# Editing a minibinder against a bacterial DUF6985 protein

The target is a bacterial protein containing a DUF6985 domain, and the sequence here may cover just one domain of it.

Target sequence: MTHKFWGTIKEDDWAEFTSDITFSHPFFNEQNIEIFLGDEDGEEIEDFPTEQQLTEFAETYQMFIEDIESKLQSIQNKAFERYLELYAHFYENPDKSGKPALNIDSVEKHNDAIKDMTALRVSGGKILRLSIRYLLDTEHGLEFKFVDNQLVKMGGIAET

Starting binder, a 66-residue minibinder: SLKEELTEVIDAILSSENEEAKKLLYENFPSVNEKDYSLSFAMSAKETIRTAQRKFGLKVDVKIKR

Predicted starting complex, target first:
């Protein structure tokens, strides 16, 4: 299927639908990040998106990109907040980690752990999810859910 | 379900001779040996393997049935 915004849309061996265009940004080291088209809630394997769905997804994505610097700041702030809440008690405490404290005491220092973006997913209801391989917890990762261009939830992968 | 399909892929990799893919799973997923995979685990493993396929040319046989 070809769409005027997304280009040639492909289904891969993972049953994922991917855009021909990719996302990149200097914060994520300019890596070309795949854009997934359609919901993946873990219960159903989705059918190929319709042209109307693809057009709505494009609008959702374009609104997100228009204000990308603000979105990235929110991601950085929320990721550091989660570090302080869930991870700092282990990593800043050598008698628990068995390693020297990381001394991550600012958003800027924490940013080194969130540079490995893995995917961007756009789905119905104006939903966009951004996923990151989190260097301090590679098993759970980080996921950020935006609805109508507002950050509404964050957690590990598949937790939003 | 997607979870069941992803779990089958993970188990197939762990039972295979694909040492590179197995190493990737063991290094990034301490709980992979517990064999009771949550959806979050299965999706994180998928993202890790899929990223390695794209960035590093990891060769893994994956077939999710539609």

The site spans strands and loops. It includes the target's aromatic Trp14, acidic residues such as Glu11, Glu16, Glu40 and Glu139, and the basic Arg121 and Arg133. The binder meets it with parts of three helices and their adjoining loops.

All structures and binding changes here come from a computer model's assessment of each interface, not from measurement. Each variant is built on the best design so far, called the current lead, and compared with it.

## 1. Binder positions 47 and 66

Suppose someone swaps in p.Glu47Gln and p.Arg66Tyr. Is that an upgrade for binding? No, it is a predicted downgrade. In helix 3, Gln47 removes a like-charge encounter with target Glu40 and hydrogen-bonds to target Thr118. At the binder's tail, however, Tyr66 gives up arginine's salt bridge to target Glu11 and rests against target Ala15. That loss may outweigh the gain, though the edits are not tested separately.

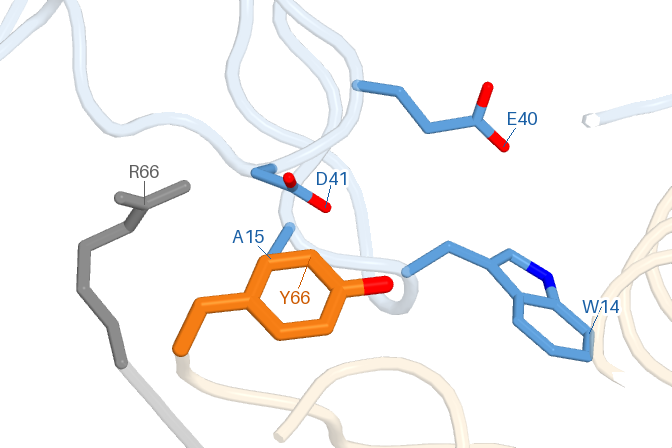
The p.Arg66Tyr edit near target Trp14, Ala15, Glu40 and Asp41, with the old binder laid onto the new pose, the old side chain gray, the new one orange and target residues blue. Dashes in these pictures mark polar contacts in a single prediction; the discussion ignores those that don't recur across predictions.

## 2. Binder positions 43 and 55

Is the variant with p.Met43Leu and p.Lys55Leu a stronger binder? No, it is predicted to bind about as well. Both sit in helix 3. Leu43 keeps methionine's contact with target Glu40 and trades target Ala158 for Ile157. Leu55 loses lysine's hydrogen bond to target Gln31 and salt bridge to Asp116. Either those bonds matter little or the edits offset each other.

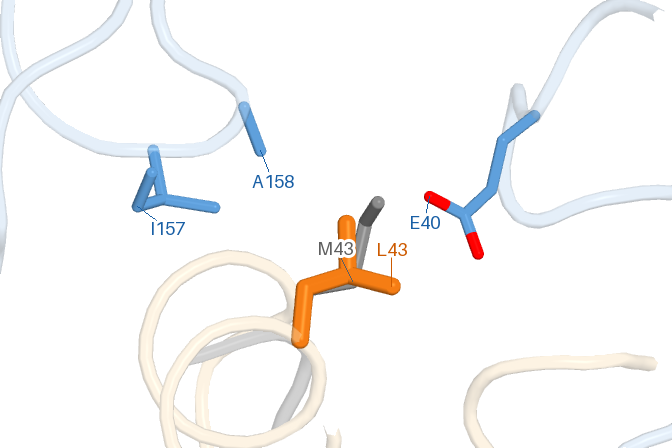
The p.Met43Leu edit beside target Glu40, Ile157 and Ala158.

## 3. Binder positions 47 and 62

Do p.Glu47Gln and p.Val62Tyr reduce the binder's affinity? Yes, the model expects a reduction. Gln47 again bonds to target Thr118. In the binder's final loop, Val62 nestles against target Asp13 and Trp14, whereas Tyr62 only grazes Asp13. The ring may be too bulky, but Gln47, common to both weakened variants, could also be responsible.

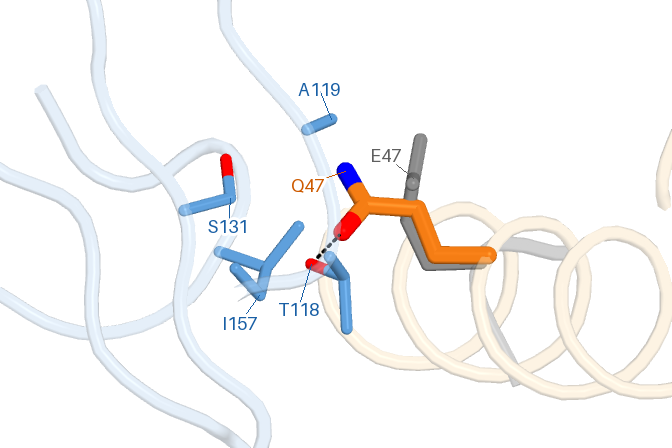
The p.Glu47Gln edit with target Thr118, Ala119, Ser131 and Ile157.

## 4. Binder position 48

Would p.Thr48Ile be an upgrade? No, the prediction is a downgrade. Thr48, in helix 3, has no consistent contact with the target, while Ile48 leans on target Arg133. Perhaps a larger, nonpolar side chain intrudes on that charged residue's surroundings; an added contact need not be a helpful one.

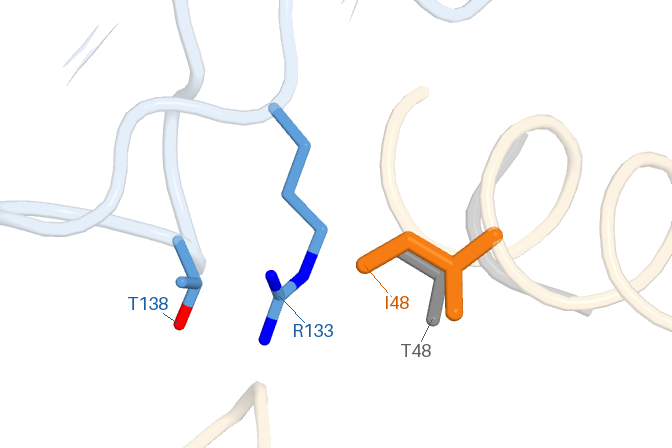
The p.Thr48Ile edit near target Arg133 and Thr138.

## 5. Binder positions 41 and 64

Do p.Phe41Tyr and p.Ile64Gln make a stronger binder? No, the variant is predicted to be far weaker, and the model cannot place it reliably. In the current lead, Phe41 of helix 3 lies against target Glu139, and Ile64 in the final loop touches target Trp14, Ala15 and Ile45. Both edits add polarity, which could disrupt hydrophobic packing at either spot.

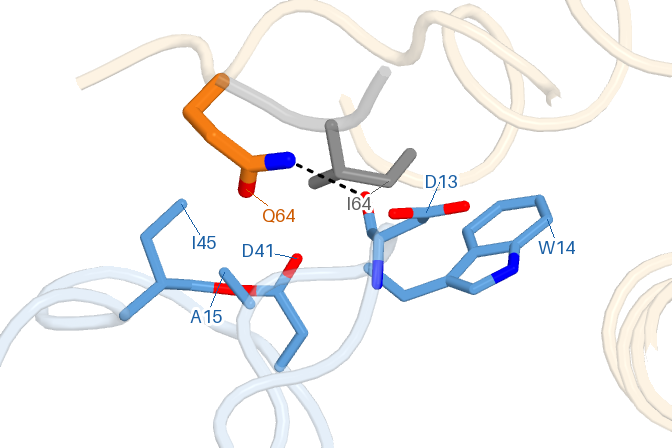
The p.Ile64Gln edit with target Asp13, Trp14, Ala15, Asp41 and Ile45.

## 6. Binder positions 46 and 66

Does combining p.Lys46Arg with p.Arg66Met lower affinity? Yes, computed affinity falls. In helix 3, Arg46 preserves lysine's packing against target Trp14 and salt bridges to Glu16 and Glu40. Met66 touches target Ile45 but cannot pair with Glu11. Binder Arg50 also loses its salt bridges to target Asp12 and Glu34, so weaker charge pairing is a plausible cause.

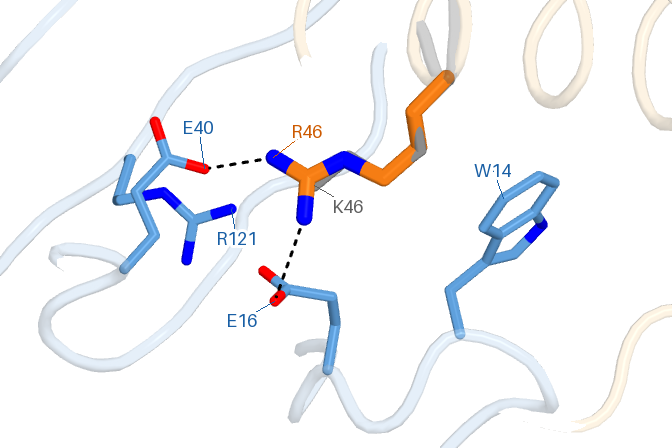
The p.Lys46Arg edit among target Trp14, Glu16, Glu40 and Arg121.

## 7. Binder positions 49 and 66

Suppose p.Ile49Thr and p.Arg66Glu go in together. Does binding improve? No, this is a large predicted downgrade, with no trustworthy bound arrangement. The first edit shrinks a hydrophobic helix 3 side chain that rests on target Trp14. The second reverses the charge that pairs with target Glu11. Either could be damaging.

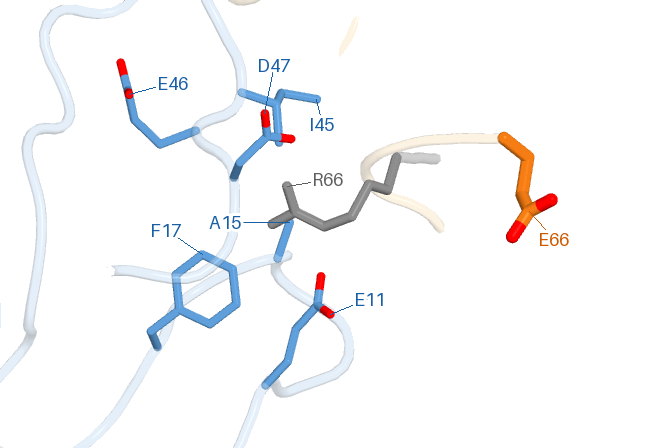
The p.Arg66Glu edit, with the variant laid onto the earlier design's pose, near target Glu11, Ala15, Phe17, Ile45, Glu46 and Asp47.

## 8. Binder position 28

Is the p.Asn28Tyr variant a stronger binder? No, it is modelled as weaker. Like asparagine, tyrosine at this helix 2 position hydrogen-bonds to target Arg133 and uses its backbone to bond with Thr138 and Glu139. It even adds packing against Arg133. A distant backbone bond between binder Ile64 and target Asp13 disappears, but the contacts offer no clear explanation.

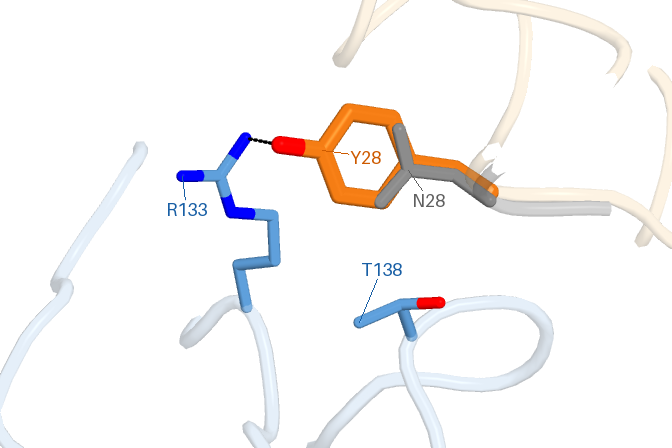
The p.Asn28Tyr edit beside target Arg133 and Thr138.

## 9. Binder position 53

Does p.Gln53Trp reduce affinity for the target? Yes, predicted affinity drops sharply. Gln53, in helix 3, hydrogen-bonds to target Trp14. Tryptophan loses that bond and merely brushes target Asp13 and Trp14. A slim polar partner seems to suit this spot better than another large ring.

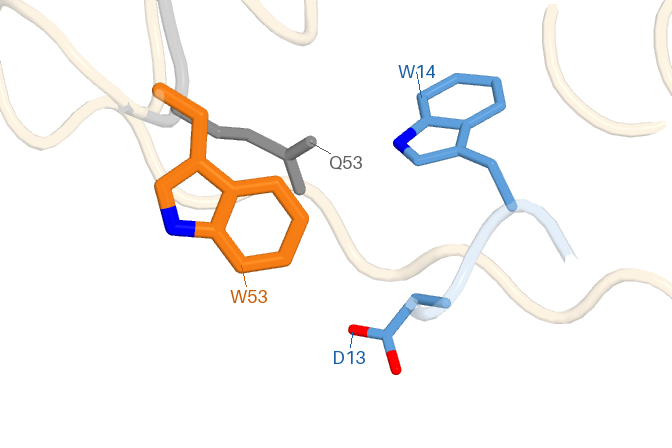
The p.Gln53Trp edit next to target Asp13 and Trp14.

## 10. Binder position 44

What if someone swaps in p.Ser44Gly: is that an upgrade? No, the model calls it a wash. Ser44, in helix 3, bonds to the backbone of target Glu139 and touches Ile157. Glycine loses the bond and most of the contact, suggesting that this serine contributes little overall.

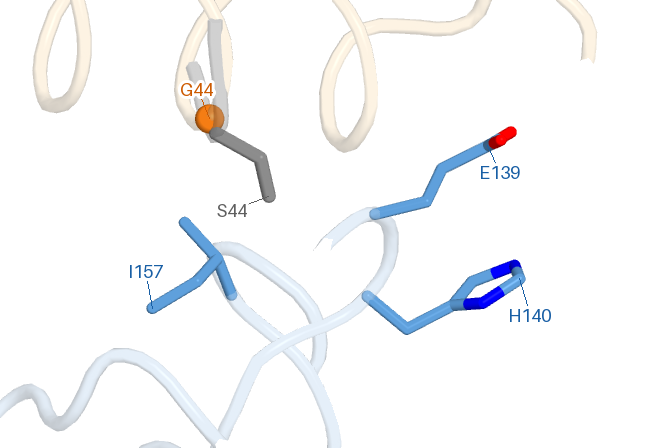
The p.Ser44Gly edit near target Glu139, His140 and Ile157.

## 11. Binder position 17

Is the p.Glu17Lys variant a stronger binder? Yes, it is predicted to be stronger, and it becomes the current lead. Neither side chain at this loop position steadily touches the target, so direct contacts do not explain the gain. A more positive binder might suit the acidic target at long range. The backbone bond from binder Ile64 to target Asp13 vanishes here too, so losing it need not be costly.

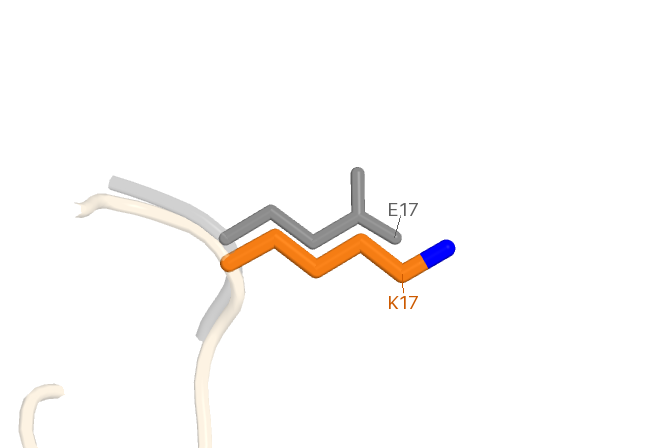
The p.Glu17Lys edit, with no target residue close enough to draw.

## 12. Binder positions 45 and 62

Do p.Ala45Val and p.Val62Ile cost any affinity? Yes, the model predicts a loss. Position 45, in helix 3, stays clear of the target, and Ile62 keeps valine's contacts with target Asp13 and Trp14. Elsewhere, binder Leu2 loses target Ile45, and binder Asn28 loosens its hold on target Thr138. The added bulk may shift the fit indirectly.

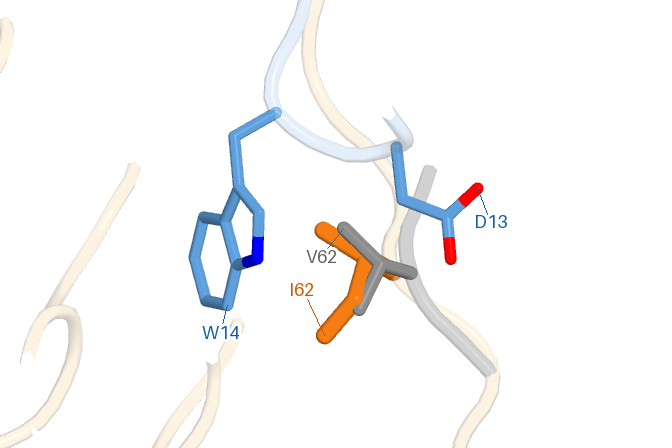
The p.Val62Ile edit against target Asp13 and Trp14.

## 13. Binder positions 20 and 32

Would swapping in p.Glu20Lys and p.Val32Ile be an upgrade? No, predicted binding is about the same. Position 20 in helix 2 and position 32 in a loop make no lasting target contact before or after. Adding positive charge to the binder evidently does not guarantee a gain.

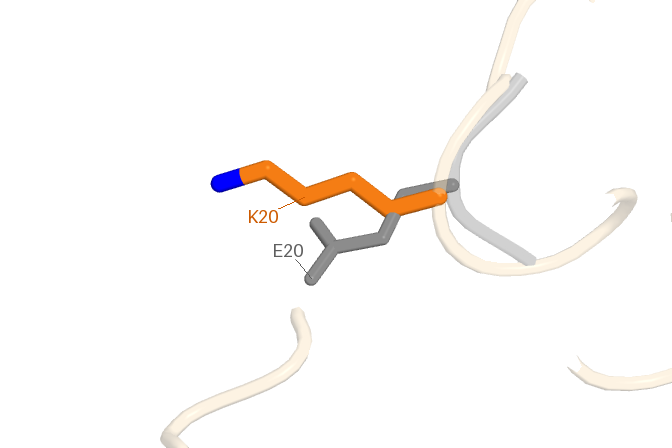
The p.Glu20Lys edit, with no target residue within drawing range.

## 14. Binder position 31

Does p.Ser31Thr give a stronger binder? No, it is expected to be weaker. Ser31, in a loop, holds target Glu139 through both its side chain and its backbone. Threonine keeps the side-chain hydrogen bond and adds packing, but loses the backbone bond. Its extra methyl group may disturb a close fit.

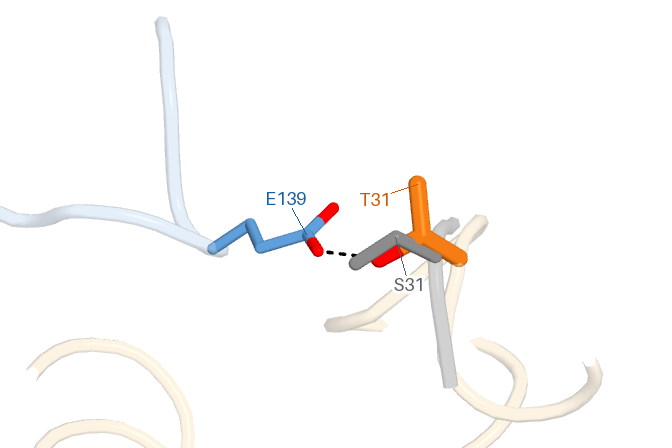
The p.Ser31Thr edit beside target Glu139.

## 15. Binder positions 28 and 39

Do p.Asn28Asp and p.Leu39Arg reduce affinity? No, they raise it in the model, and both pass into the current lead. Asp28 turns asparagine's hydrogen bond with target Arg133 into a salt bridge while keeping the backbone bonds. In helix 3, Arg39 exchanges leucine's contact with target Gly42 for hydrogen bonds to the backbone of target Glu40 and Asp41. Each new charge appears to suit its surroundings, but the credit cannot be divided.

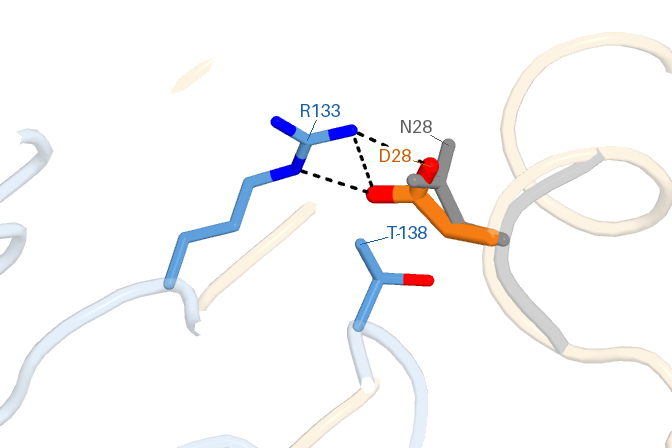
The p.Asn28Asp edit with target Arg133 and Thr138.

## 16. Binder positions 5 and 50

Suppose someone introduces p.Glu5Gln and p.Arg50Ser. Is that an upgrade? Yes, a predicted upgrade, and the current lead takes both edits. Position 5, in helix 1, only skims target Ile45 either way, but sheds a negative charge. In helix 3, Ser50 still touches target Trp14, while giving up arginine's contact with Phe36, its salt bridge to Glu16 and its closeness to the positive Arg121. Relief of repulsion at either position may outweigh those losses.

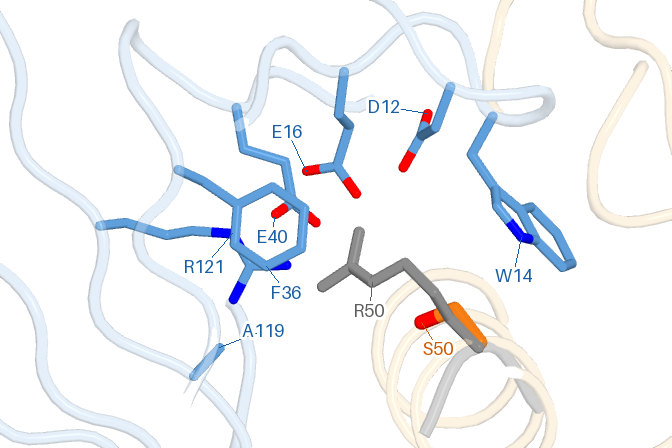
The p.Arg50Ser edit among target Asp12, Trp14, Glu16, Phe36, Glu40, Ala119 and Arg121.

## 17. Binder position 49

Is the p.Ile49Gln variant a stronger binder? No, it is predicted to be far weaker. Glutamine still reaches target Trp14, but offers the ring a polar amide in place of isoleucine's hydrocarbon. Together with the earlier variant containing Thr49, this suggests that the position needs a hydrophobic side chain.

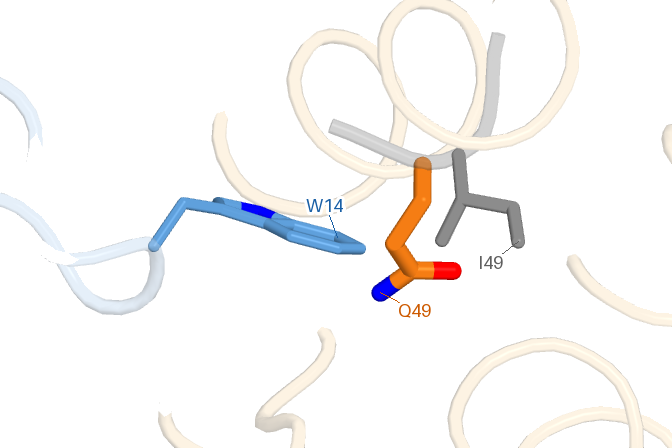
The p.Ile49Gln edit against target Trp14.

## 18. Binder position 40

Does p.Ser40Asp reduce the binder's affinity? Yes, by a large margin in the prediction. Ser40, in helix 3, makes only glancing contact with target Ile157, Ala158 and Glu159. Aspartate presses against Ala158 and brings a negative charge close to Glu159, so repulsion is the likely cause.

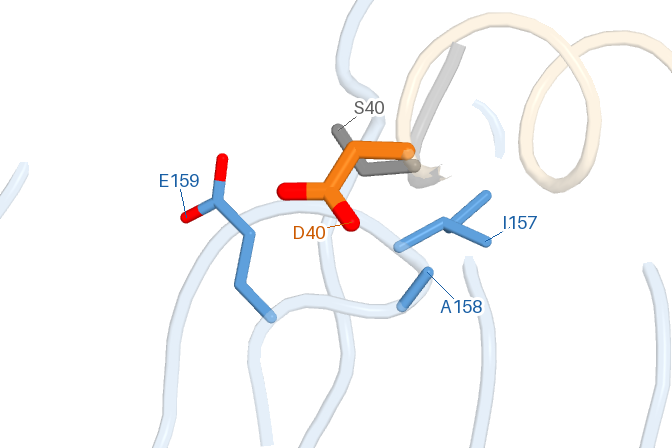
The p.Ser40Asp edit near target Ile157, Ala158 and Glu159.

## The resulting design

The best design overall is variant 16, carrying p.Glu5Gln, p.Glu17Lys, p.Asn28Asp, p.Leu39Arg and p.Arg50Ser. It is predicted to bind far better than the starting binder, with a confidently modelled interface.

Final sequence: SLKEQLTEVIDAILSSKNEEAKKLLYEDFPSVNEKDYSRSFAMSAKETISTAQRKFGLKVDVKIKR

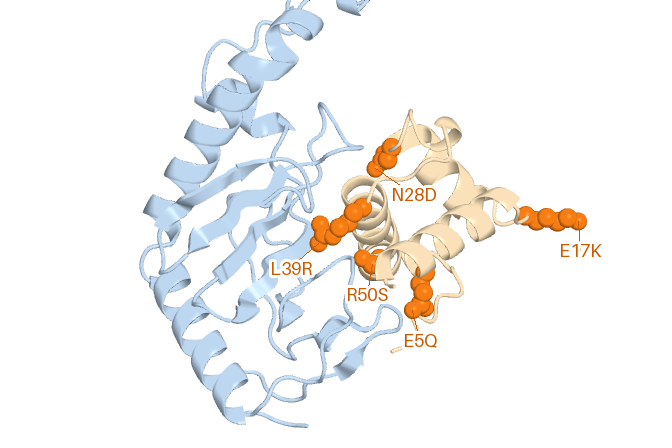
The whole final complex, with the target pale blue, the binder pale orange and side chains that differ from the start as orange spheres.

## What this target wants from a binder

The predictions favor hydrophobic packing around target Trp14, supplied by binder Leu6, Val9, Ile49, Val62 and Ile64, with Gln53 adding a hydrogen bond. Single edits support Ile49 and Gln53 most directly. At target Thr138 and Glu139, they favor compact polar residues, binder Asp28 and Ser31, whose backbones also bond to the target.

Charge appears to work best when matched locally. In the final model, binder Lys46 pairs with target Glu16 and Glu40, Lys55 with target Asp116, and Arg66 with target Glu11. Binder Asp28 and Glu47 meet target Arg133 and Arg121, respectively. Binder Arg39 bonds to the target backbone, and a small serine suffices at position 50, though each arrives alongside another edit.

The predictions argue against a polar residue at binder position 49, an acid at 40, large rings at 28 and 53, and extra bulk at 31 or 48. Replacing Arg66 also looks risky, although every variant that does so carries a second edit.